The target is a YCII-related domain-containing protein from Pseudomonadota, possibly a single domain of it: MFVVLLTYTKPMDAVEAVRGIHREFLDRLYQQDILLASGPQIPKTGGVLIARGGRSKDELMDILREDPFYIQDMATYNIIEFDPVKHHAAIKDLL

The starting binder is a nanobody of 112 residues: EVQLVESGGGLVQAGGSLRLSCVASGIKVRKSLLAWYRQPPGNERDWVATIYRESEHYADSVKGRFTVSRDNAKNTLYLQMNSLEPEDTATYYCWDFRHDIWGQGTLVTVSS

Co-folded model of the target and the binder:
Amino acid sequence: MFVVLLTYTKPMDAVEAVRGIHREFLDRLYQQDILLASGPQIPKTGGVLIARGGRSKDELMDILREDPFYIQDMATYNIIEFDPVKHHAAIKDLL
Amino acid sequence: EVQLVESGGGLVQAGGSLRLSCVASGIKVRKSLLAWYRQPPGNERDWVATIYRESEHYADSVKGRFTVSRDNAKNTLYLQMNSLEPEDTATYYCWDFRHDIWGQGTLVTVSS
Repeated sequence: MFVVLLTYTKPMDAVEAVRGIHREFLDRLYQQDILLASGPQIPKTGGVLIARGGRSKDELMDILREDPFYIQDMATYNIIEFDPVKHHAAIKDLL
Repeated sequence: EVQLVESGGGLVQAGGSLRLSCVASGIKVRKSLLAWYRQPPGNERDWVATIYRESEHYADSVKGRFTVSRDNAKNTLYLQMNSLEPEDTATYYCWDFRHDIWGQGTLVTVSS
């Protein structure tokens, strides 16, 4: 599984202007069963994506390079791959 | 050098329409992520609309009334504003995301 940490590198005014286009991109990743969850950090210093396993970290980064946030230098991306050795039974088939 | 020049502002009565222009140089509007912002008198700058490739997004306060568009041959971004309200009174700015460049702004005043 992956945790993707986005850290904004632009002011919140800029982030607001791109948010709709970014969410369109994320919707495509949900339709492809790549993402499990996503949302803003609290406080809103960036975002978090939760991605399914089955790809390499490099393959996931190649996909994320098409994100408008990435293309427009809106955020840095930190991809953390982990082995979900313990997980809630409800998400067993999503890992 | 990237430059953005807004025009088309003025005084208009409530219910009226106005089209703003933003002429760009140093970038191609066809390939750029561009936005309109507005700053009401005495207030912070607010996002209005964004255009990128085939995608357009609008603030809730202007949905259905404002339309963002571009003319690639004239390298110009437009904001068509219909059904104007006094709350739409502001200085309107175009913005280029990649270079963080703003235009000088154009004032729109909507009278009741």

The site is mostly helical. Target residues Asp13, Ala14, Ala17, Val18, Ile21 and Glu24 form a nonpolar stretch with acidic ends, while Glu66, Pro68, Ile71 and Gln72 form a second helical segment. Lys10, Asp73 and Met74 lie in loops. Numbering is sequential along each chain and follows no antibody scheme, and every change is made in the binder. All structures and binding outcomes described here are computed predictions, not measurements.

The first trial changes Arg98 to Tyr in CDR3, and the modelled interaction gets weaker. Arginine donates a hydrogen bond to the backbone of target Ile71, whereas the tyrosine variant cannot be placed reliably. A rigid ring may be a poor substitute for a long, flexible, charged donor. The starting design remains the current lead.

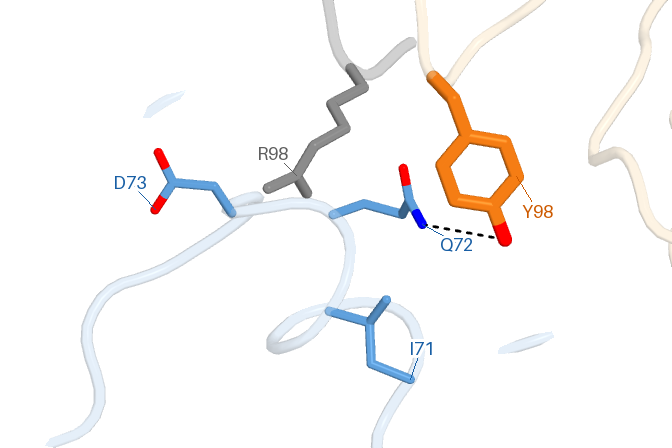
Arg98 to Tyr beside target Ile71, Gln72 and Asp73, with the old side chain gray, the new one orange and target residues blue. In every panel, a dashed line is a polar contact in that particular model; only those that persist from model to model count as bonds in the text.

Changing Phe97 to Val, also in CDR3, is predicted to stabilize the complex. Phenylalanine lies against target Ala14, Ala17, Val18 and Met74, and valine keeps Ala14 and Met74. Elsewhere, binder Trp95 gains contact with target Asp13, while binder His57 loses its packing against Glu24. The smaller nonpolar side chain may let the loop settle more comfortably. This variant becomes the current lead.

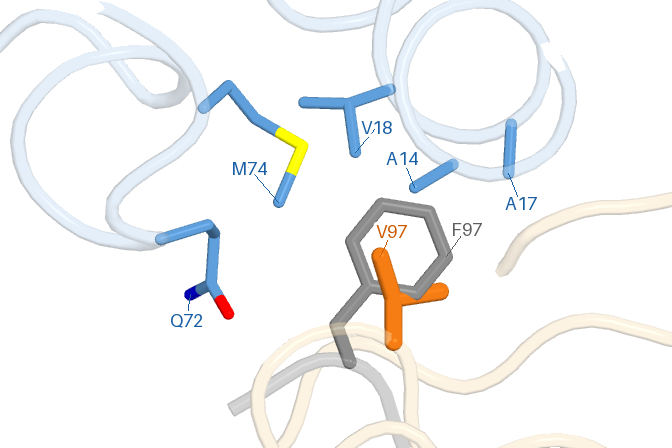
Phe97 to Val among target Ala14, Ala17, Val18 and Met74.

With Thr50 to Leu in CDR2, the design is expected to be a much weaker binder. Threonine touches target Ala17 and hydrogen bonds to its backbone; with leucine, no dependable binding mode emerges. Leucine lacks the hydroxyl, and its extra nonpolar bulk may crowd the helix. Thr50 stays.

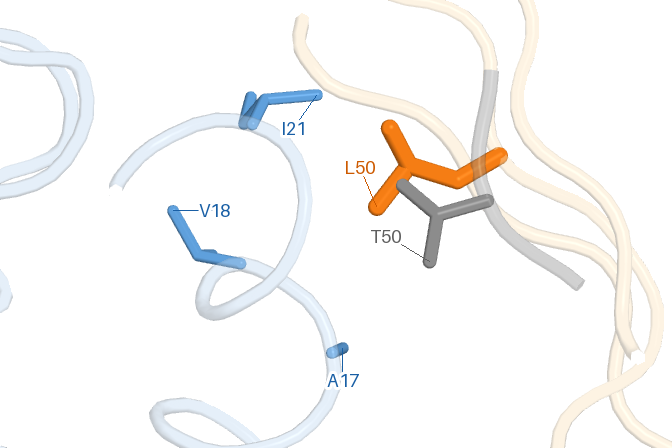
Thr50 to Leu near target Ala17, Val18 and Ile21.

Ser55 to Met, further along CDR2, weakens the modelled interaction. Serine's hydrogen bond to target Glu24 gives way to packing against Ile21 and Glu24. Binder Tyr52 gains target Pro68, but binder Leu33 loses Ile21. The added packing apparently fails to repay these losses, and the change is dropped.

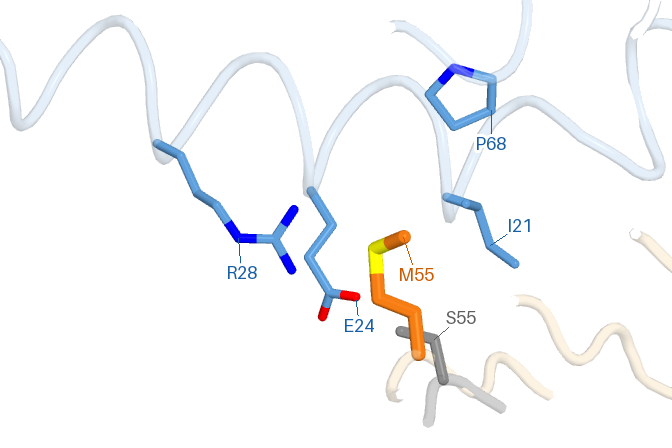
Ser55 to Met with target Ile21, Glu24, Arg28 and Pro68.

In CDR1, Leu33 to Ser is predicted to destabilize the complex greatly. Leucine spans target Val18, Ile21 and Gln72, linking the two helical segments, and the serine variant has no well-defined position on the target. A short polar group probably cannot cover this largely hydrophobic surface. Leu33 is retained.

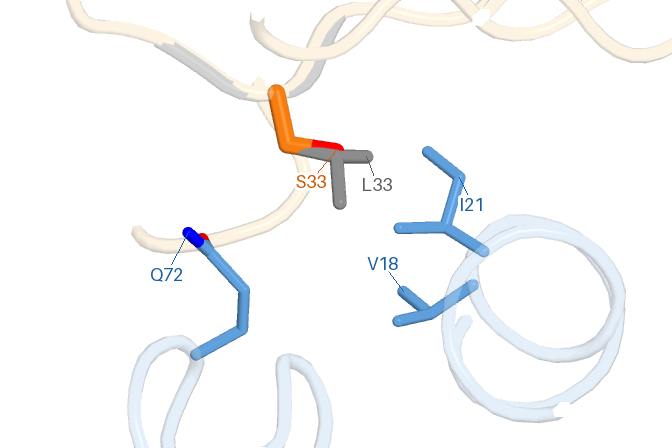
Leu33 to Ser, overlaid on the earlier pose, with target Val18, Ile21 and Gln72.

The neighbouring change, Ser32 to Thr, makes the modelled interaction stronger. Neither residue holds a steady contact with the target. Binder Val97 gains target Ala17 and binder Leu33 loses Ile21, which suggests a small repositioning but does not explain the gain. Thr32 joins Val97 in the current lead.

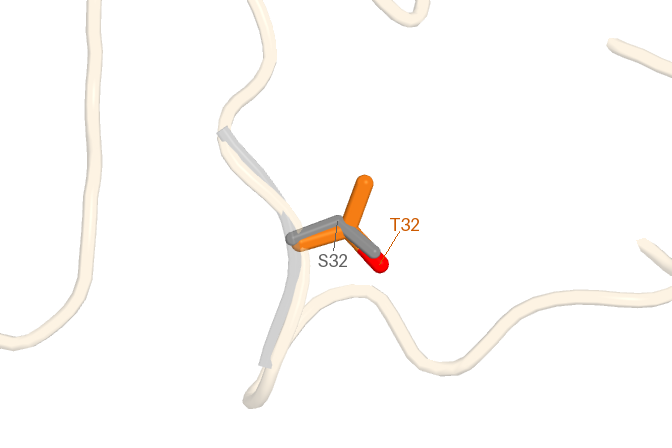
Ser32 to Thr, with no target residue close enough to draw.

Val97 to Trp is expected to give a far weaker binder. Valine rests on target Ala14 and Ala17, whereas the tryptophan variant finds no convincing fit. Since valine also outperforms phenylalanine, the likely reading is that space here is limited. Valine stays.

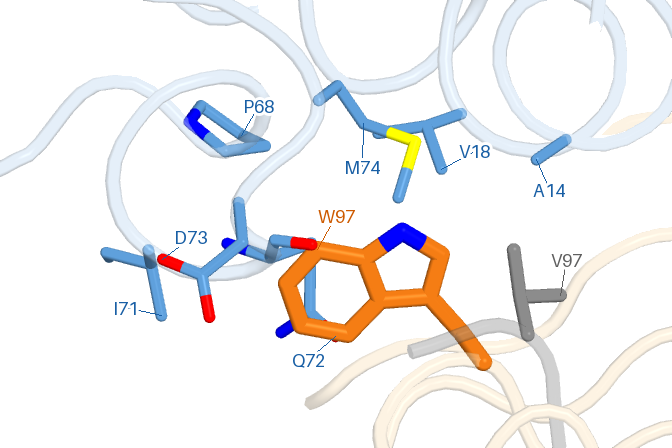
Val97 to Trp, overlaid on the earlier pose, near target Ala14, Val18, Gln72 and Met74.

The next trial combines Ala35 to Leu in CDR1 with Thr50 to Asp and Tyr52 to Trp in CDR2, and the modelled interaction gets stronger. Where tyrosine meets only target Ile21, the broader tryptophan ring covers Ile21, Pro68, Ile71 and Gln72. Leu35 merely grazes target Ala17, as alanine does, and Asp50 gives up threonine's contacts with that residue.

The backbones of binder Lys31 and Leu33 now hydrogen bond to target Gln72, and Leu33 regains Ile21. In the binder's framework, Tyr37 loses its bond to the backbone of target Asp13, and Trp47 leaves Glu16 and Ala17. The interface thus seems to shift toward Gln72, although this trial alone cannot credit any one change. All three pass into the current lead.

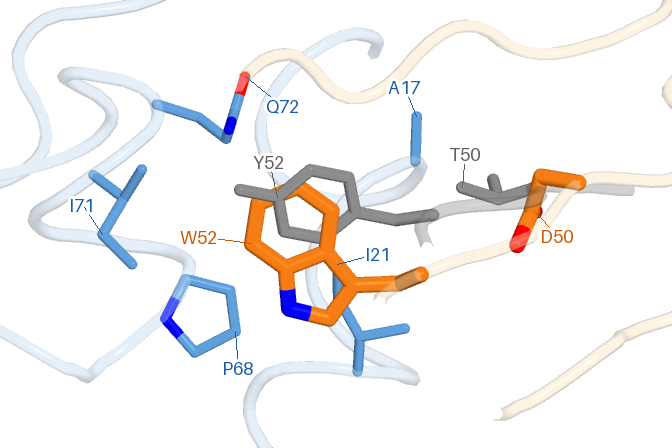
Tyr52 to Trp and Thr50 to Asp with target Ala17, Ile21, Pro68, Ile71 and Gln72.

Together, Thr32 to Val, Leu33 to Trp and Arg98 to Ser are predicted to destabilize the complex severely. In the current lead, Thr32 brushes target Gln72, Leu33 fits against Val18, Ile21 and Gln72, and Arg98 lies along Gln72 and forms a salt bridge with Asp73. The variant's placement is uncertain. Crowding at position 33 and loss of the charge pair are both plausible causes, and none of the changes is kept.

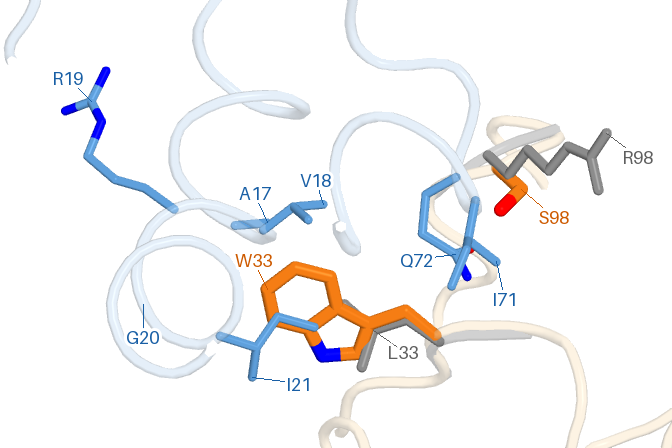
Leu33 to Trp and Arg98 to Ser, overlaid on the earlier pose, with target Val18, Ile21, Ile71 and Gln72.

Arg30 to Glu in CDR1 leaves the modelled interaction about the same. Neither side chain engages the target steadily, which probably explains why reversing the charge matters so little. The current lead keeps Arg30.

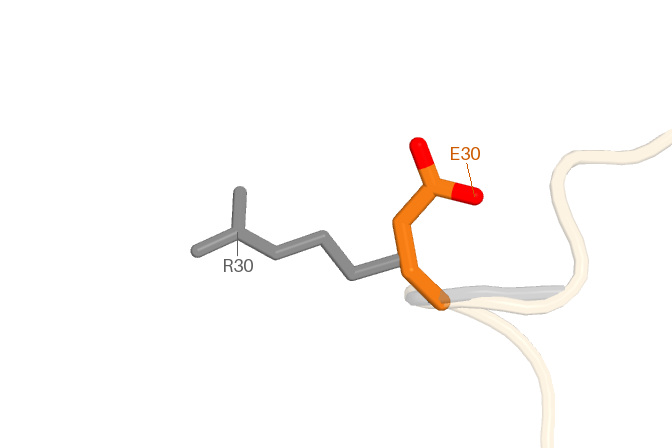
Arg30 to Glu, with no target residue near enough to show.

A design carrying Leu33 to Phe, Ser55 to Leu and Trp95 to Leu is expected to be a much weaker binder. Trp95 in CDR3 covers target Asp13, Ala14 and Ala17, while Ser55 by now only skims Glu24. No reliable complex emerges for the variant. Losing the broad ring at 95 or adding one at 33 could be responsible, and the set is discarded.

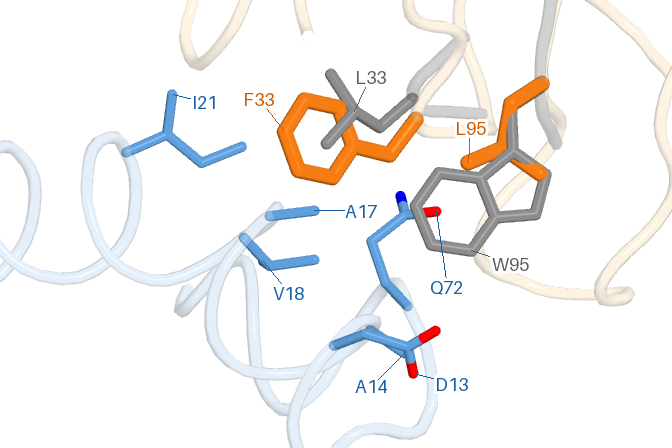
Leu33 to Phe and Trp95 to Leu, overlaid on the earlier pose, with target Asp13, Ala14, Ala17, Val18 and Ile21.

On changing Trp52 to Tyr, the modelled interaction gets much weaker. Tyrosine holds target Ile21 and Pro68 but misses Ile71 and Gln72, and the backbone bond between binder Lys31 and Gln72 disappears. This reversal isolates one of the three changes adopted together, and suggests that the larger ring matters because it reaches across both helical segments. Trp52 stays.

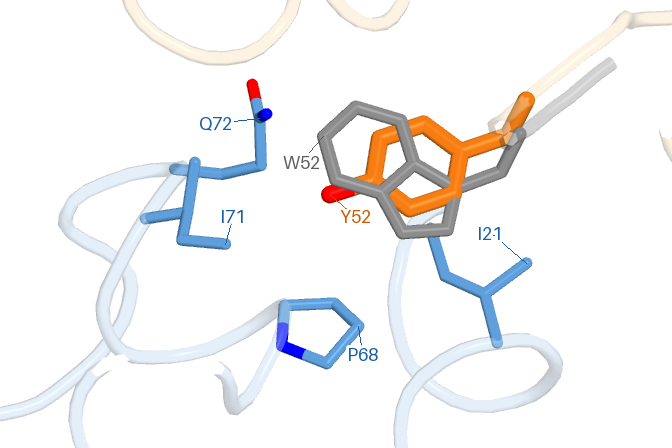
Trp52 to Tyr against target Ile21, Pro68, Ile71 and Gln72.

Combining Leu35 to Val, Ser55 to Asp and Arg98 to Tyr is predicted to destabilize the complex greatly. The variant cannot be positioned with confidence. Leu35 and Ser55 have only marginal contacts to lose, but tyrosine cannot replace the salt bridge to target Asp73, and Asp55 may be repelled by target Glu24. The current lead is unchanged.

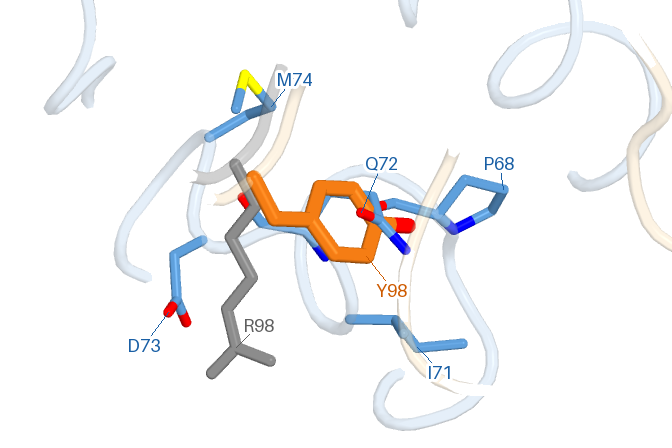
Arg98 to Tyr, overlaid on the earlier pose, beside target Ile71, Gln72 and Asp73.

With Ser55 to Gly, Val97 to Ile and Arg98 to Lys, the modelled interaction gets far weaker. Val97 sits against target Ala14 and Val18, and Arg98 pairs with Asp73, but their replacements yield no clear arrangement. Isoleucine adds bulk, lysine keeps the charge without arginine's flat array of donors, and glycine may loosen CDR2. Any of these could contribute, and none is adopted.

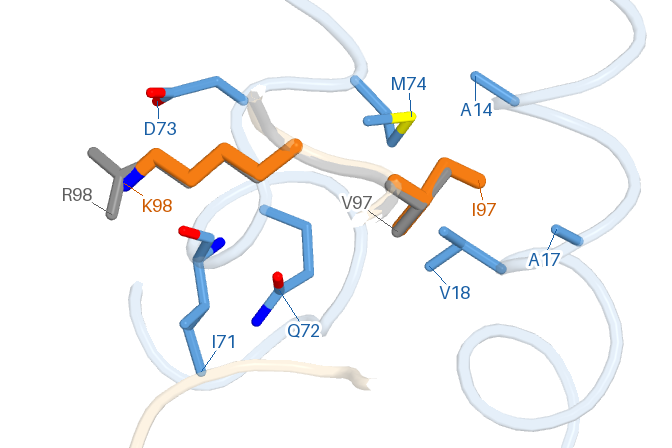
Val97 to Ile and Arg98 to Lys, overlaid on the earlier pose, with target Ala14, Val18, Gln72 and Asp73.

Leu33 to Arg, Ser55 to Thr and Arg98 to His are together expected to make a much weaker binder. No trustworthy geometry is available, but a charge at position 33 would face nonpolar target Val18 and Ile21, and the shorter, mostly neutral histidine would probably pair poorly with Asp73. The changes are set aside.

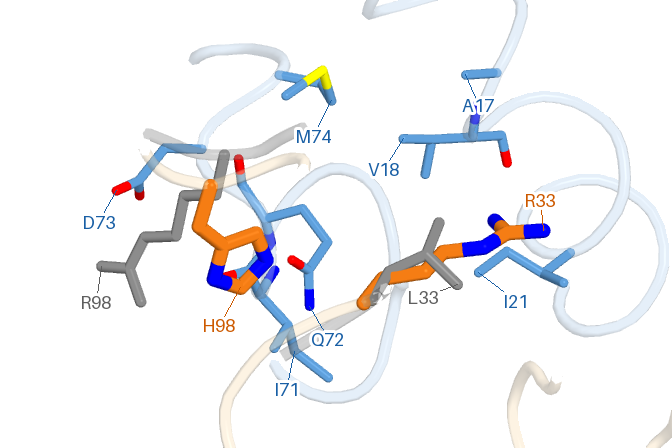
Leu33 to Arg and Arg98 to His, overlaid on the earlier pose, with target Val18, Ile21, Gln72 and Asp73.

Leu33 to His, made alone, sharply weakens the modelled interaction. Leucine's fit against target Val18, Ile21 and Gln72 gives way to an unresolved binding mode. Taken with the serine result, this suggests that the position needs leucine's nonpolar character and shape. Leu33 remains.

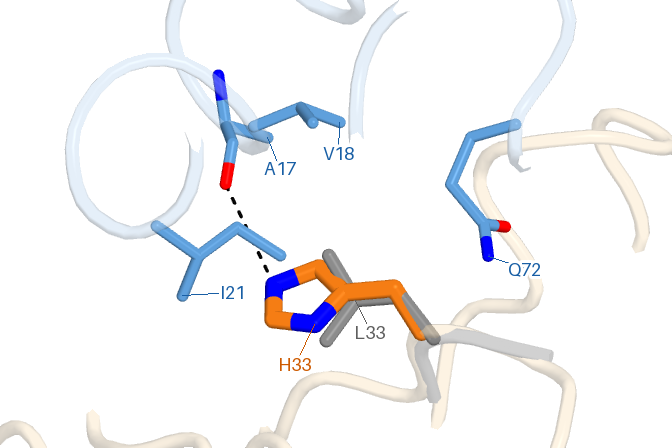
Leu33 to His among target Ala17, Val18, Ile21 and Gln72.

Thr32 to Gln, Leu33 to Phe and His57 to Leu are jointly predicted to destabilize the complex severely. His57 in CDR2 hydrogen bonds to target Glu24, which a leucine side chain cannot do, and phenylalanine may fit poorly against Val18 and Ile21. The variant has no assured placement, so the causes stay uncertain. The current lead stands.

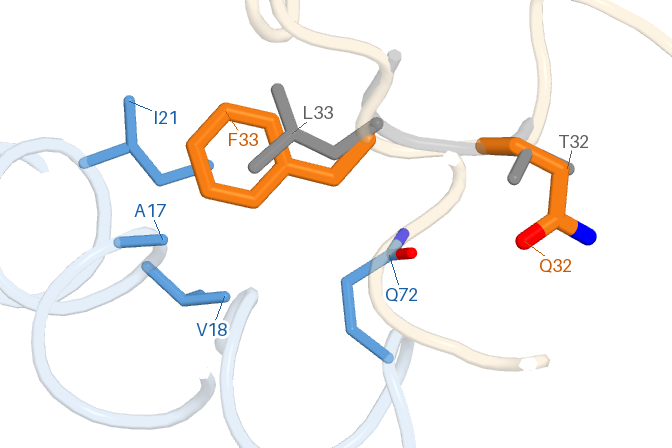
Leu33 to Phe and Thr32 to Gln, overlaid on the earlier pose, with target Val18, Ile21 and Gln72.

After Val97 to Thr, the design is expected to be a far weaker binder. Valine packs against target Ala14 and Val18, whereas threonine makes only glancing contact with these and with Lys10, Ala17, Gln72 and Met74. Binder Trp95 also loses Ala17. The two side chains are nearly the same shape, so the penalty probably comes from placing a hydroxyl where a methyl meets a nonpolar surface. Valine is kept.

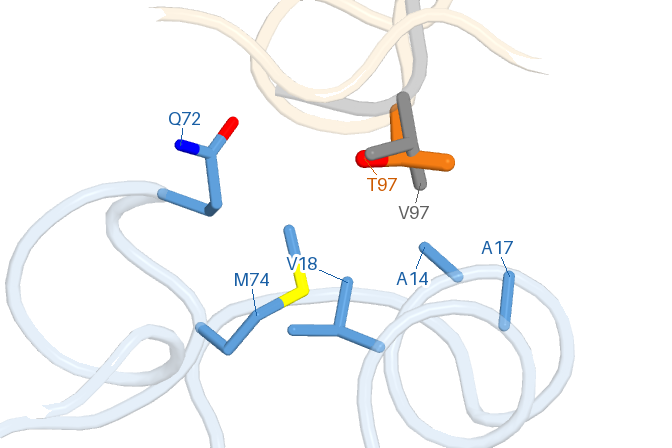
Val97 to Thr with target Ala14, Ala17, Val18, Gln72 and Met74.

The best design overall carries Ser32 to Thr, Ala35 to Leu, Thr50 to Asp, Tyr52 to Trp and Phe97 to Val. Its interface is modelled with confidence, and it is expected to be a much stronger binder than the starting nanobody. Its sequence is: EVQLVESGGGLVQAGGSLRLSCVASGIKVRKTLLLWYRQPPGNERDWVADIWRESEHYADSVKGRFTVSRDNAKNTLYLQMNSLEPEDTATYYCWDVRHDIWGQGTLVTVSS

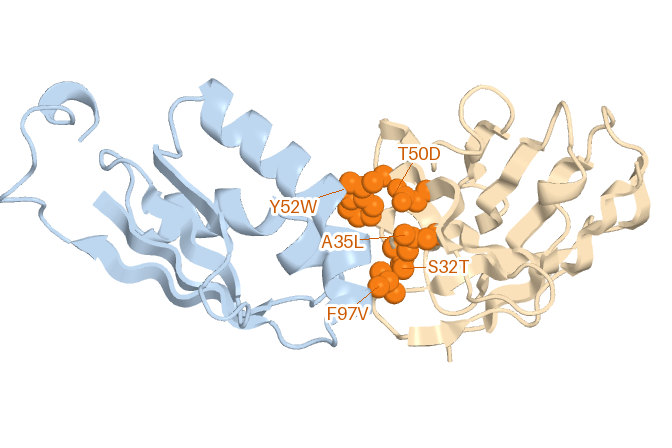
The final complex, with the target pale blue, the binder pale orange and side chains that differ from the start as orange spheres.

Against this target, the predictions favor a closely fitted nonpolar core with polar contacts around it. Binder position 52 calls for tryptophan to span target Ile21, Pro68, Ile71 and Gln72, and position 33 for leucine against Val18, Ile21 and Gln72. Position 97 suits a compact, nonpolar valine on target Ala14 and Val18, beside binder Trp95 over Asp13, Ala14 and Ala17.

Around this core, the backbones of binder Lys31 and Leu33 hydrogen bond to target Gln72, while binder Arg98, Arg53 and His57 meet target Asp73, Glu66 and Glu24, respectively. Arg53 is untested, and His57 and Trp95 are changed only in combinations, so their importance is less certain. The predictions disfavor polar side chains at 33 or 97, large rings at 97, a smaller ring at 52, leucine at 50, methionine at 55 and every tested design that gives up Arg98.